Scientist: The target is an XRE family transcriptional regulator from Catellatospora, possibly just one domain of it, and the binder is a nanobody.

Target sequence: MPSRQMPHFAERYNRLVEAIRPGGVRQTDELVARAVEVSAQYIGMLRTGKRANPSHGLLRRIAAHFGVDVAYFLDPARAAAIDGELELLGALRDARVRRVAYRLTGLSPASLDLAAEVVERLRALEGLYDDQ

Starting nanobody: QVQLVESGGGLVQAGGSLRLSCAASGRTFSIDSMGWFRQAPGKEREFVAVVFWSDGFTDYAHSVKGRFTISRDNAKNTVYLQMNSLKPEDTAVYYCAVDLDDEYSPKDFYWGQGTQVTVSS

In silico complex, binder last:
């Protein structure tokens, strides 16, 4: 009998790859495989969902490589909380987004509330809706 | 918690064959996969081959595909590496590794001490 199920591993792994770049470099299958000591082909199979049952040891090594808690893979509530943070990190790869974020530091709470309202209006005008 | 005992290394002429063995023993444990890595002098340790315990799926480094065959004996918790058509560039210390299916394991991998394989030209 299989001893574990990881029905969402590929989805969660791909979110990490998109959002976090240890060492500042693109996380190719070969780079990750070398860091976590498995074959690049196996990482590719896990990434695409062709295999879905990584060992707990492998999960821990992957989590350590990306600097996240292994609970990201094991606990649905924990994963949901972390996914929001990963989406933000991915967005911050755009230098224009980072520049705006930097310019918001030091503003008063009232000014930050106003800036948020302006951003929401811009998003609505562009048809960008989210469920936050 | 688990101990790995490797055997079968040695000196062989190019074109020859060797068969490596690695037995896992210890207290109650469940194997996810076992495999082989190798490290030549001055190079990083590299993946060679793996076999998964649940379904027997195997995978190989491109450099050894078609020449090396990994197999297992579930009853003995043992993995084998049949190495044919050996080349001088296969010279390395070969390490057995096991990945356990145990969320409370104190280690990510368990490694053998390594066995030297030397292929003379």
């Amino acid at each position: 009998m299989p001893s574990r199920q990881m029905p969402h591993f590929a989805e969660r792994y791909n979110r990490l790859v998109e959002a976090i770049r240890p060492g500042g470099v693109r996380q190719t299958d070969e780079l990750v495989a070398r860091a976590v000591e498995v074959s690049a082909q196996y990482i590719g199979m896990l990434r695409t969902g062709k295999r879905a049952n990584p060992s707990h040891g492998l999960l821990r090594r992957i989590a350590a490589h990306f600097g996240v808690d292994v609970a990201y893979f094991l606990d649905p509530a924990r994963a949901a909380a972390i996914d929001g943070e990963l989406e933000l990190l991915g967005a911050l790869r755009d230098a224009r987004v980072r520049r705006v974020a930097y310019r918001l530091t030091g503003l008063s709470p009232a000014s930050l509330d106003l800036a948020a309202e302006v951003v929401e209006r811009l998003r609505a005008l562009e048809g960008l809706y989210d469920d936050q | 918690q688990v101990q790995l005992v490797e055997s079968g290394g040695g000196l062989v002429q190019a074109g020859g064959s060797l068969r490596l063995s690695c037995a896992a023993s210890g207290r109650t444990f469940s194997i996810d996969s076992m495999g082989w890595f190798r490290q030549a002098p001055g190079k990083e340790r590299e993946f060679v081959a793996v076999v998964f315990w649940s379904d027997g799926f195997t995978d190989y480094a491109h450099s050894v595909k078609g020449r090396f065959t990994i197999s297992r004996d579930n009853a003995k918790n043992t993995v084998y590496l049949q190495m044919n058509s050996l080349k001088p560039e296969d010279t390395a210390v070969y390490y057995c590794a096991v990945d356990l299916d145990d969320e409370y394991s104190p280690k990510d991998f368990y490694w053998g001490q390594g066995t030297q394989v030397t292929v003379s030209s």

Where do they meet?

Colleague: Numbering each chain sequentially, without an antibody scheme, the target's site includes helix residues Gln41, Tyr42 and Met45, a basic helical stretch with His56, Arg60 and Arg61, and loop residues Glu37, Ser39, Arg51 and Ser55. Every structure and outcome here comes from a prediction model's assessment of the interface, with nothing measured in a lab. Each round mutates the best design so far, the incumbent.

Scientist: Round 1 changes the binder's Asp99 to Asn, in CDR3. What happens?

Colleague: It is predicted to bind more weakly, so the starting design stays. Asp99 hydrogen-bonds to target Ser55 and forms a salt bridge with target Arg61. Asn has a similar shape but no charge, which may be why the variant cannot be placed reliably.

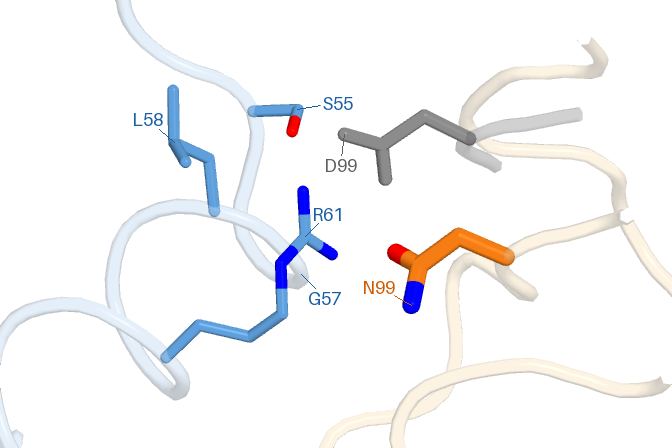
Asp99 to Asn, with the old side chain gray, the new one orange, and target Ser55, Gly57, Leu58 and Arg61 blue. Each close-up shows one of several predicted models, with close polar atoms joined by dashes; the discussion ignores those that don't recur across predictions.

Scientist: What about Phe57 to Trp, in CDR2?

Colleague: That is predicted to bind more tightly and becomes the incumbent. Phe rests against target Met45, while Trp also reaches Gln41 and Tyr42. The larger ring probably covers more of that helix.

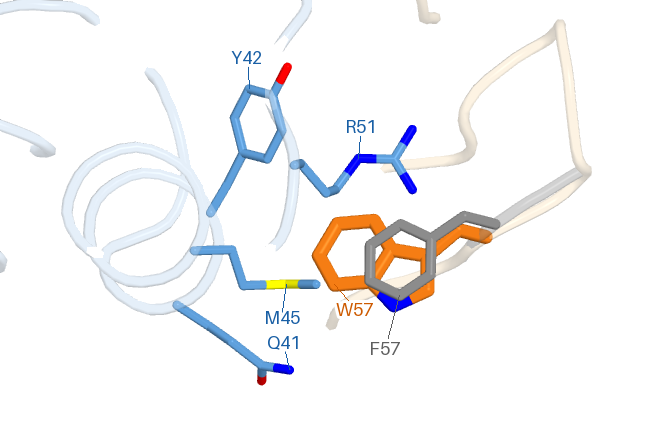
Phe57 to Trp, with target Gln41, Tyr42, Met45 and Arg51.

Scientist: Round 3 is Leu100 to Asn, in CDR3.

Colleague: Predicted binding tightens, and Asn is kept. Leu only grazes target Ser55 and Gly57, and Asn has no consistent contact. However, binder Asp101 now packs against target Ser55 and hydrogen-bonds to the backbone of His56, so the benefit may come from how the loop settles.

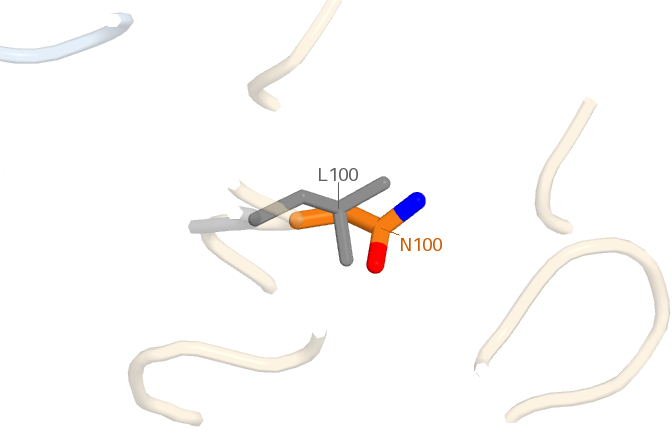
Leu100 to Asn, with no target residue near enough to draw.

Scientist: And Glu103 to Ser, in the same loop?

Colleague: The variant is expected to bind more weakly and is dropped. Glu lies against target His56, whereas Ser hardly reaches it, suggesting that length matters here.

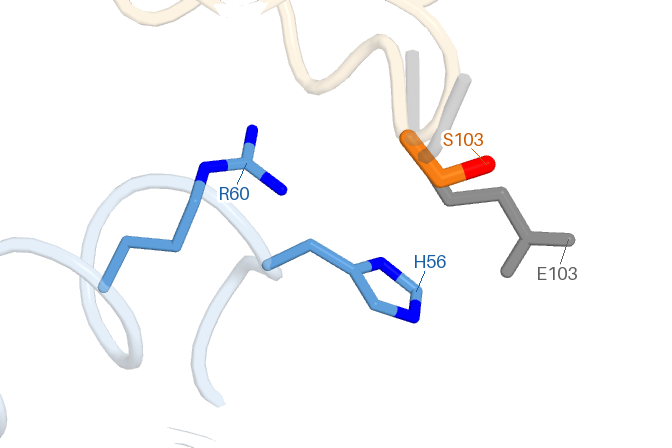
Glu103 to Ser, with target His56 and Arg60.

Scientist: How does Ser105 to Leu fare, also in CDR3?

Colleague: It is predicted to bind far more weakly, so Ser stays. Ser only brushes target Arg60, yet with Leu the model finds no dependable arrangement. So faint a contact does not explain the loss.

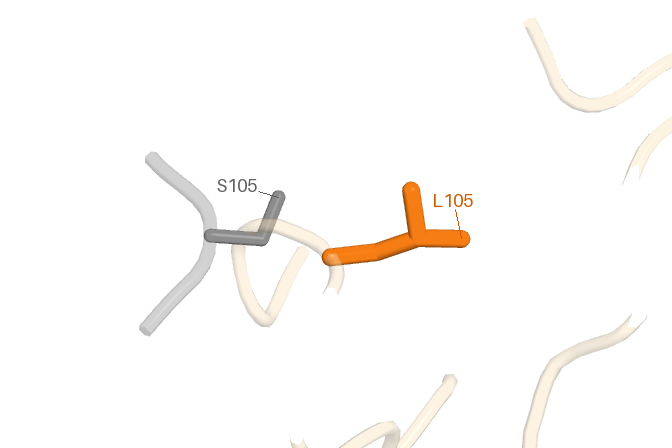
Ser105 to Leu laid onto the incumbent's pose, with no target residue near enough to draw.

Scientist: Round 6 returns Trp57 to Phe.

Colleague: Modelled binding weakens, and Trp is retained. In this incumbent Trp touches target Tyr42 and Met45, while Phe touches Met45 and Arg51. As in round 2, the favored ring is the one that reaches Tyr42.

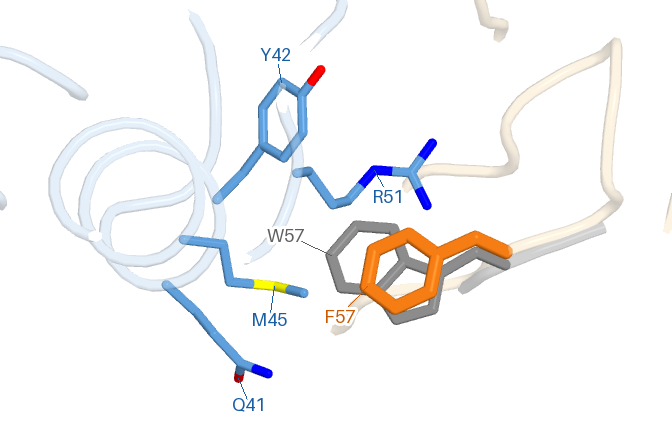
Trp57 to Phe, with target Gln41, Tyr42, Met45 and Arg51.

Scientist: What does Asp59 to Tyr do, in CDR2?

Colleague: The prediction is much weaker binding, and the incumbent stands. Asp59 hydrogen-bonds to target Ser39 and sits against Gln41. The variant has no reliable placement, perhaps because a bulky ring cannot reproduce that close polar fit.

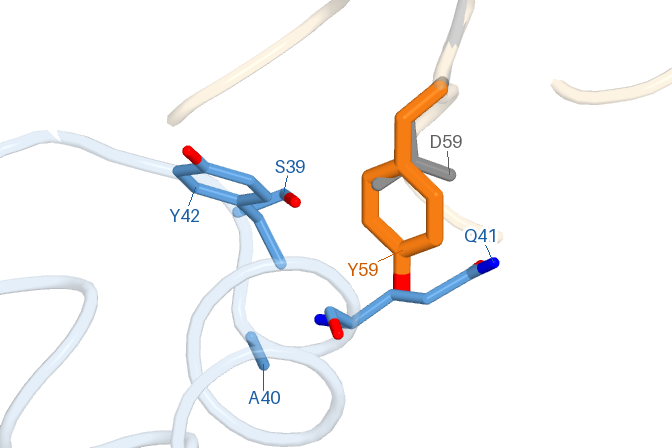
Asp59 to Tyr laid onto the incumbent's pose, with target Ser39, Ala40, Gln41 and Tyr42.

Scientist: Round 8 combines Trp57 to Phe with Glu103 to Asp.

Colleague: The pair is predicted to bind far more weakly and is discarded. The mutations shrink side chains that meet target Tyr42 and Met45, and target His56, respectively, and the docking becomes uncertain. Phe57 alone costs less, hinting that Asp103 adds harm, but it is not tested separately.

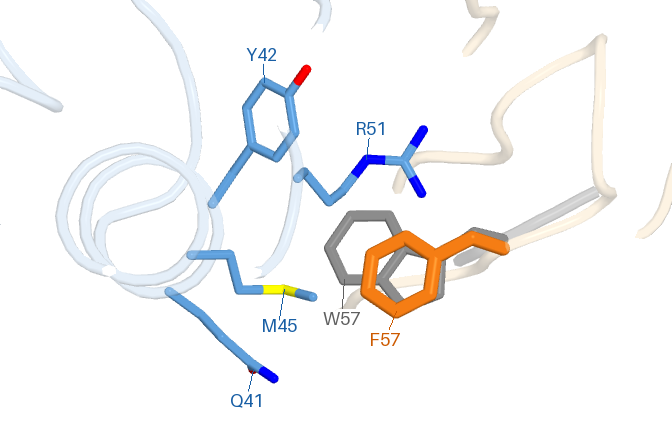
Trp57 to Phe from this pair, with target Gln41, Tyr42, Met45 and Arg51.

Scientist: And Asp59 to Ala together with Ser105 to Gly?

Colleague: Computed binding is far weaker, so neither is kept. No trustworthy pose emerges. Ala cannot make the side-chain hydrogen bond to target Ser39, and Gly may loosen CDR3 near target Arg60, but their effects cannot be separated.

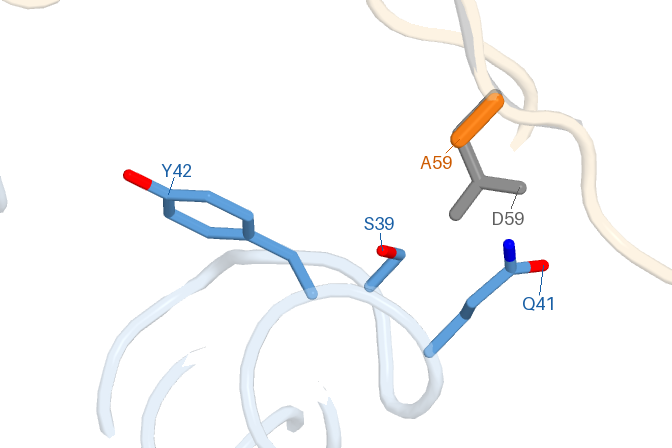
Asp59 to Ala laid onto the incumbent's pose, with target Ser39, Gln41 and Tyr42.

Scientist: Round 10 is Phe52 to Tyr, in CDR2.

Colleague: It is expected to bind much more weakly, and Phe remains. Phe packs against target Tyr42, and one added hydroxyl leaves the model unsure where the binder sits. There may be no room or hydrogen-bond partner for that group.

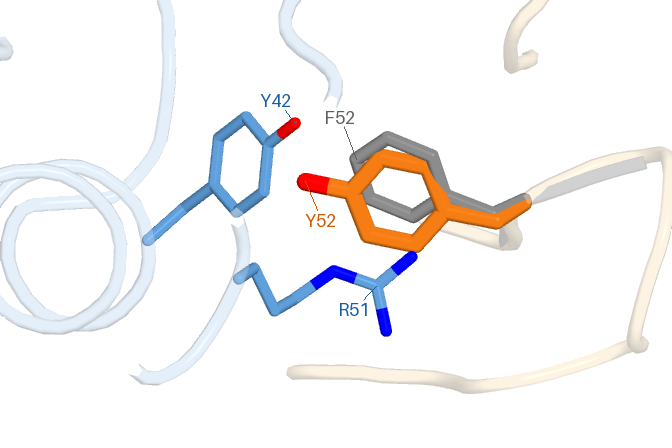
Phe52 to Tyr laid onto the incumbent's pose, with target Tyr42 and Arg51.

Scientist: What about Phe109 to Arg, in CDR3?

Colleague: This one is predicted to bind more tightly and takes over as incumbent. Like Phe, Arg lies against target Glu37 and Arg61, but it adds a hydrogen bond to the Glu37 backbone. Binder framework Arg45 also gains a salt bridge with Glu37. These gains apparently outweigh the like charge of nearby target Arg61 and the loss of hydrogen bonds from binder Asp99, Asp101 and Asp108 to target Ser55, His56 and the Gly57 backbone, respectively.

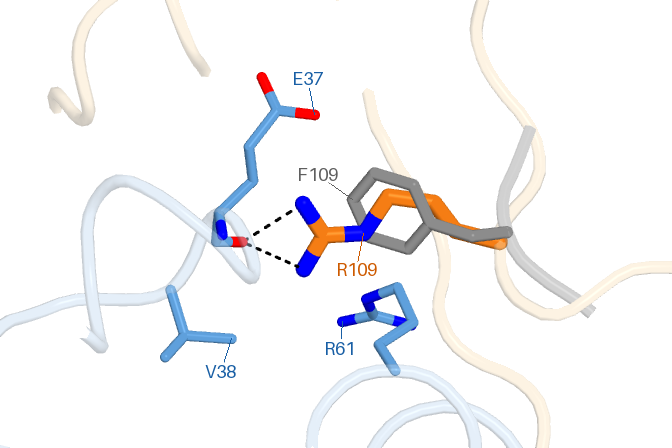
Phe109 to Arg, with target Glu37, Val38 and Arg61.

Scientist: Round 12 changes Lys107 to Tyr, in the same loop.

Colleague: Predicted binding is about the same, so Lys stays. Lys skims target Arg60, and Tyr makes a backbone hydrogen bond with it, while binder Arg109 stops packing against target Glu37. The gain and loss may cancel.

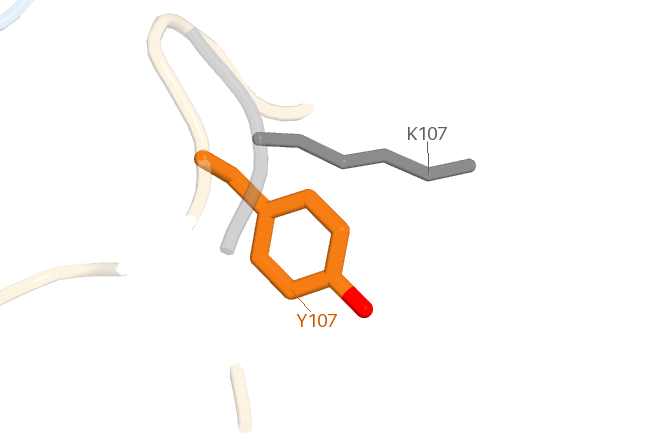
Lys107 to Tyr, with no target residue near enough to draw.

Scientist: And Asp101 to Asn with Ser105 to Asp, both in CDR3?

Colleague: The pair is predicted to bind more tightly, and both are carried forward. Position 101 goes from brushing target Ser55 and His56 to brushing only Ser55. Binder Asp105 and Lys107 gain backbone hydrogen bonds with target Arg60, though binder Asp108 and Arg109 lose their packing against target Gly57 and Glu37, respectively. Moving a negative charge toward Arg60 plausibly helps, but neither mutation can be credited alone.

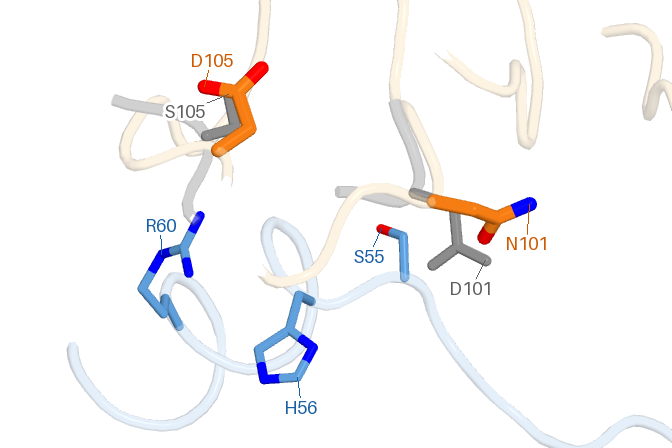
Asp101 to Asn and Ser105 to Asp, with target Ser55, His56 and Arg60.

Scientist: Round 14 is Asn100 to Gly.

Colleague: Modelled binding is essentially unchanged, and Asn stays. Both residues only graze target Ser55, so the Asn side chain seems to contribute little directly. Round 3 may owe more to removing Leu.

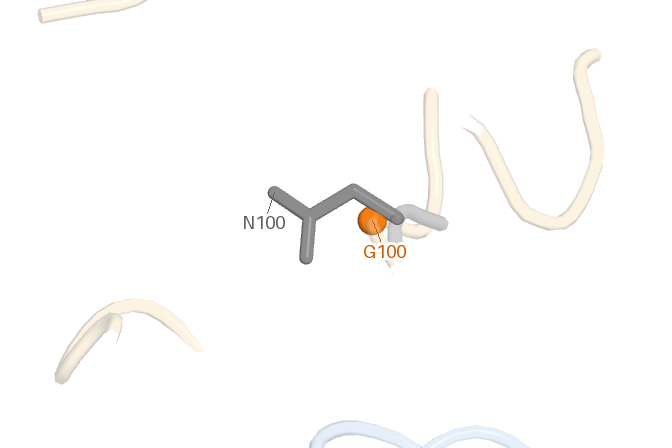
Asn100 to Gly, with no target residue near enough to draw.

Scientist: What happens with Asp99 to Ala?

Colleague: It is predicted to bind far more weakly and is rejected. Ala cannot form the salt bridge with target Arg61, and no convincing complex appears. Together with the Asn result, this suggests the negative charge matters.

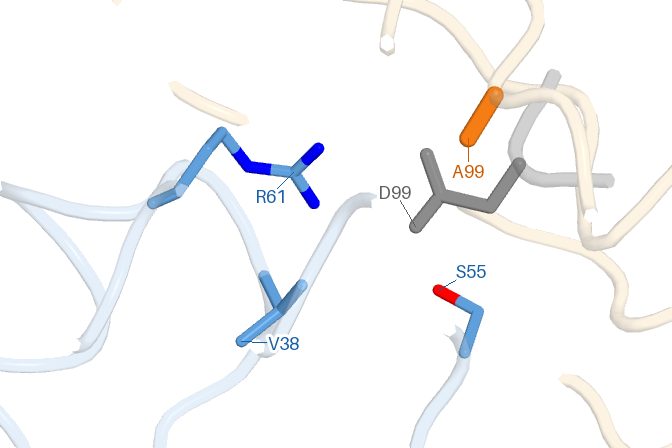
Asp99 to Ala, with target Val38, Ser55 and Arg61.

Scientist: And Asp59 to His?

Colleague: Expected binding is much weaker, so Asp remains. Asp hydrogen-bonds to target Ser39 and nestles against Ser39 and Gln41, while the His variant cannot be placed with confidence. His can form hydrogen bonds too, so Asp's size or charge probably counts as well.

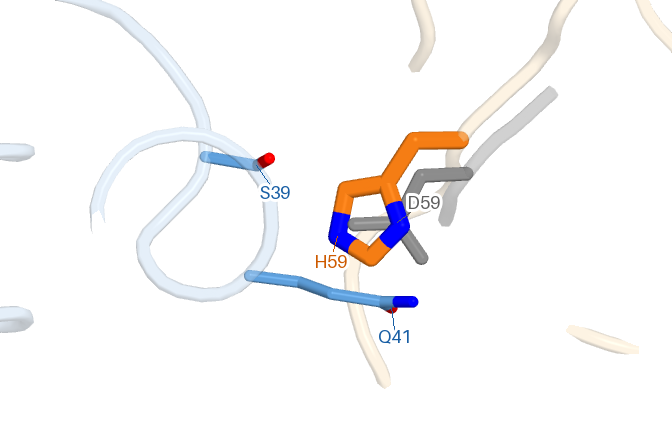
Asp59 to His, with target Ser39 and Gln41.

Scientist: Round 17 changes Arg109 to Gln.

Colleague: That is predicted to bind more weakly, and Arg is kept. Gln preserves the hydrogen bond to target Glu37's backbone and the packing against Arg61, without the like charge. Binder Asn101 even gains packing against target Ser55, and binder Asp108 against target Gly57 and Arg60. The contacts therefore do not explain the decline.

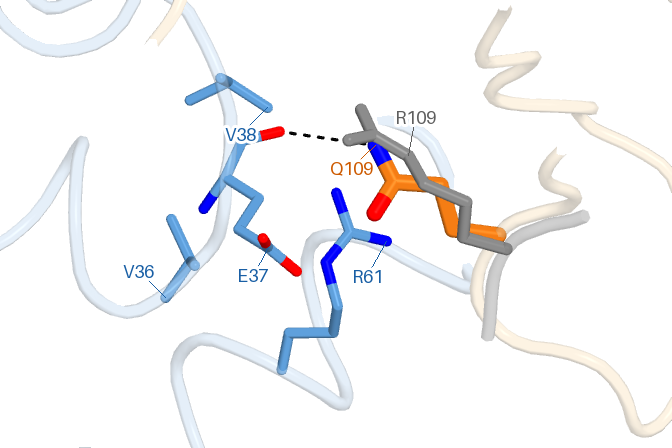
Arg109 to Gln, with target Val36, Glu37, Val38 and Arg61.

Scientist: Which design is best overall?

Colleague: The round 13 incumbent, carrying Phe57 to Trp, Leu100 to Asn, Asp101 to Asn, Ser105 to Asp and Phe109 to Arg. It is predicted to bind far more tightly than the start, with a confidently modelled interface.

Its sequence: QVQLVESGGGLVQAGGSLRLSCAASGRTFSIDSMGWFRQAPGKEREFVAVVFWSDGWTDYAHSVKGRFTISRDNAKNTVYLQMNSLKPEDTAVYYCAVDNNDEYDPKDRYWGQGTQVTVSS

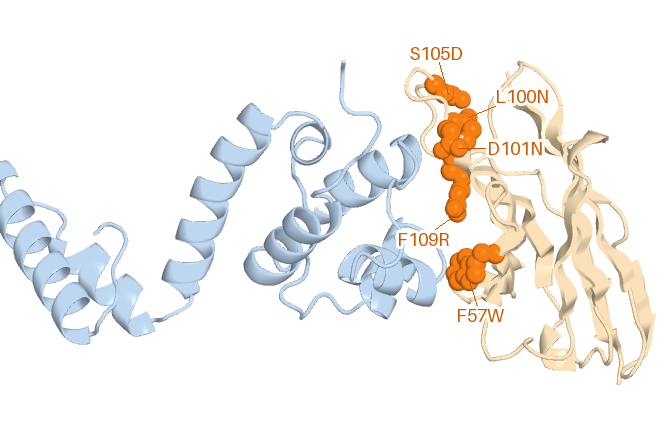
The final complex, with the target pale blue, the binder pale orange and side chains that differ from the start as orange spheres.

Scientist: So what does this target want from a binder?

Colleague: In CDR2, the predictions favor Phe52 against target Tyr42, a broad Trp57 across target Gln41, Tyr42 and Met45, and a small, acidic Asp59 at target Ser39. In CDR3, they favor acidic residues facing the target's basic helix: Asp99 at Arg61, the long Glu103 at His56, and Asp105 near Arg60, the last tested only alongside binder Asn101. At target Glu37, binder Arg109 is preferred over Phe or Gln.

Binder Asp55 and Asp108 form salt bridges with target Arg51 and Arg60, and framework Phe37, Arg45, Phe47 and Trp111 meet the target's Glu37 and Ser39, though no mutation tests these positions.

The predictions argue against neutralizing the binder's Asp99, replacing Asp59, adding a hydroxyl to Phe52, shrinking Trp57 or Glu103, and placing Leu at 100 or 105.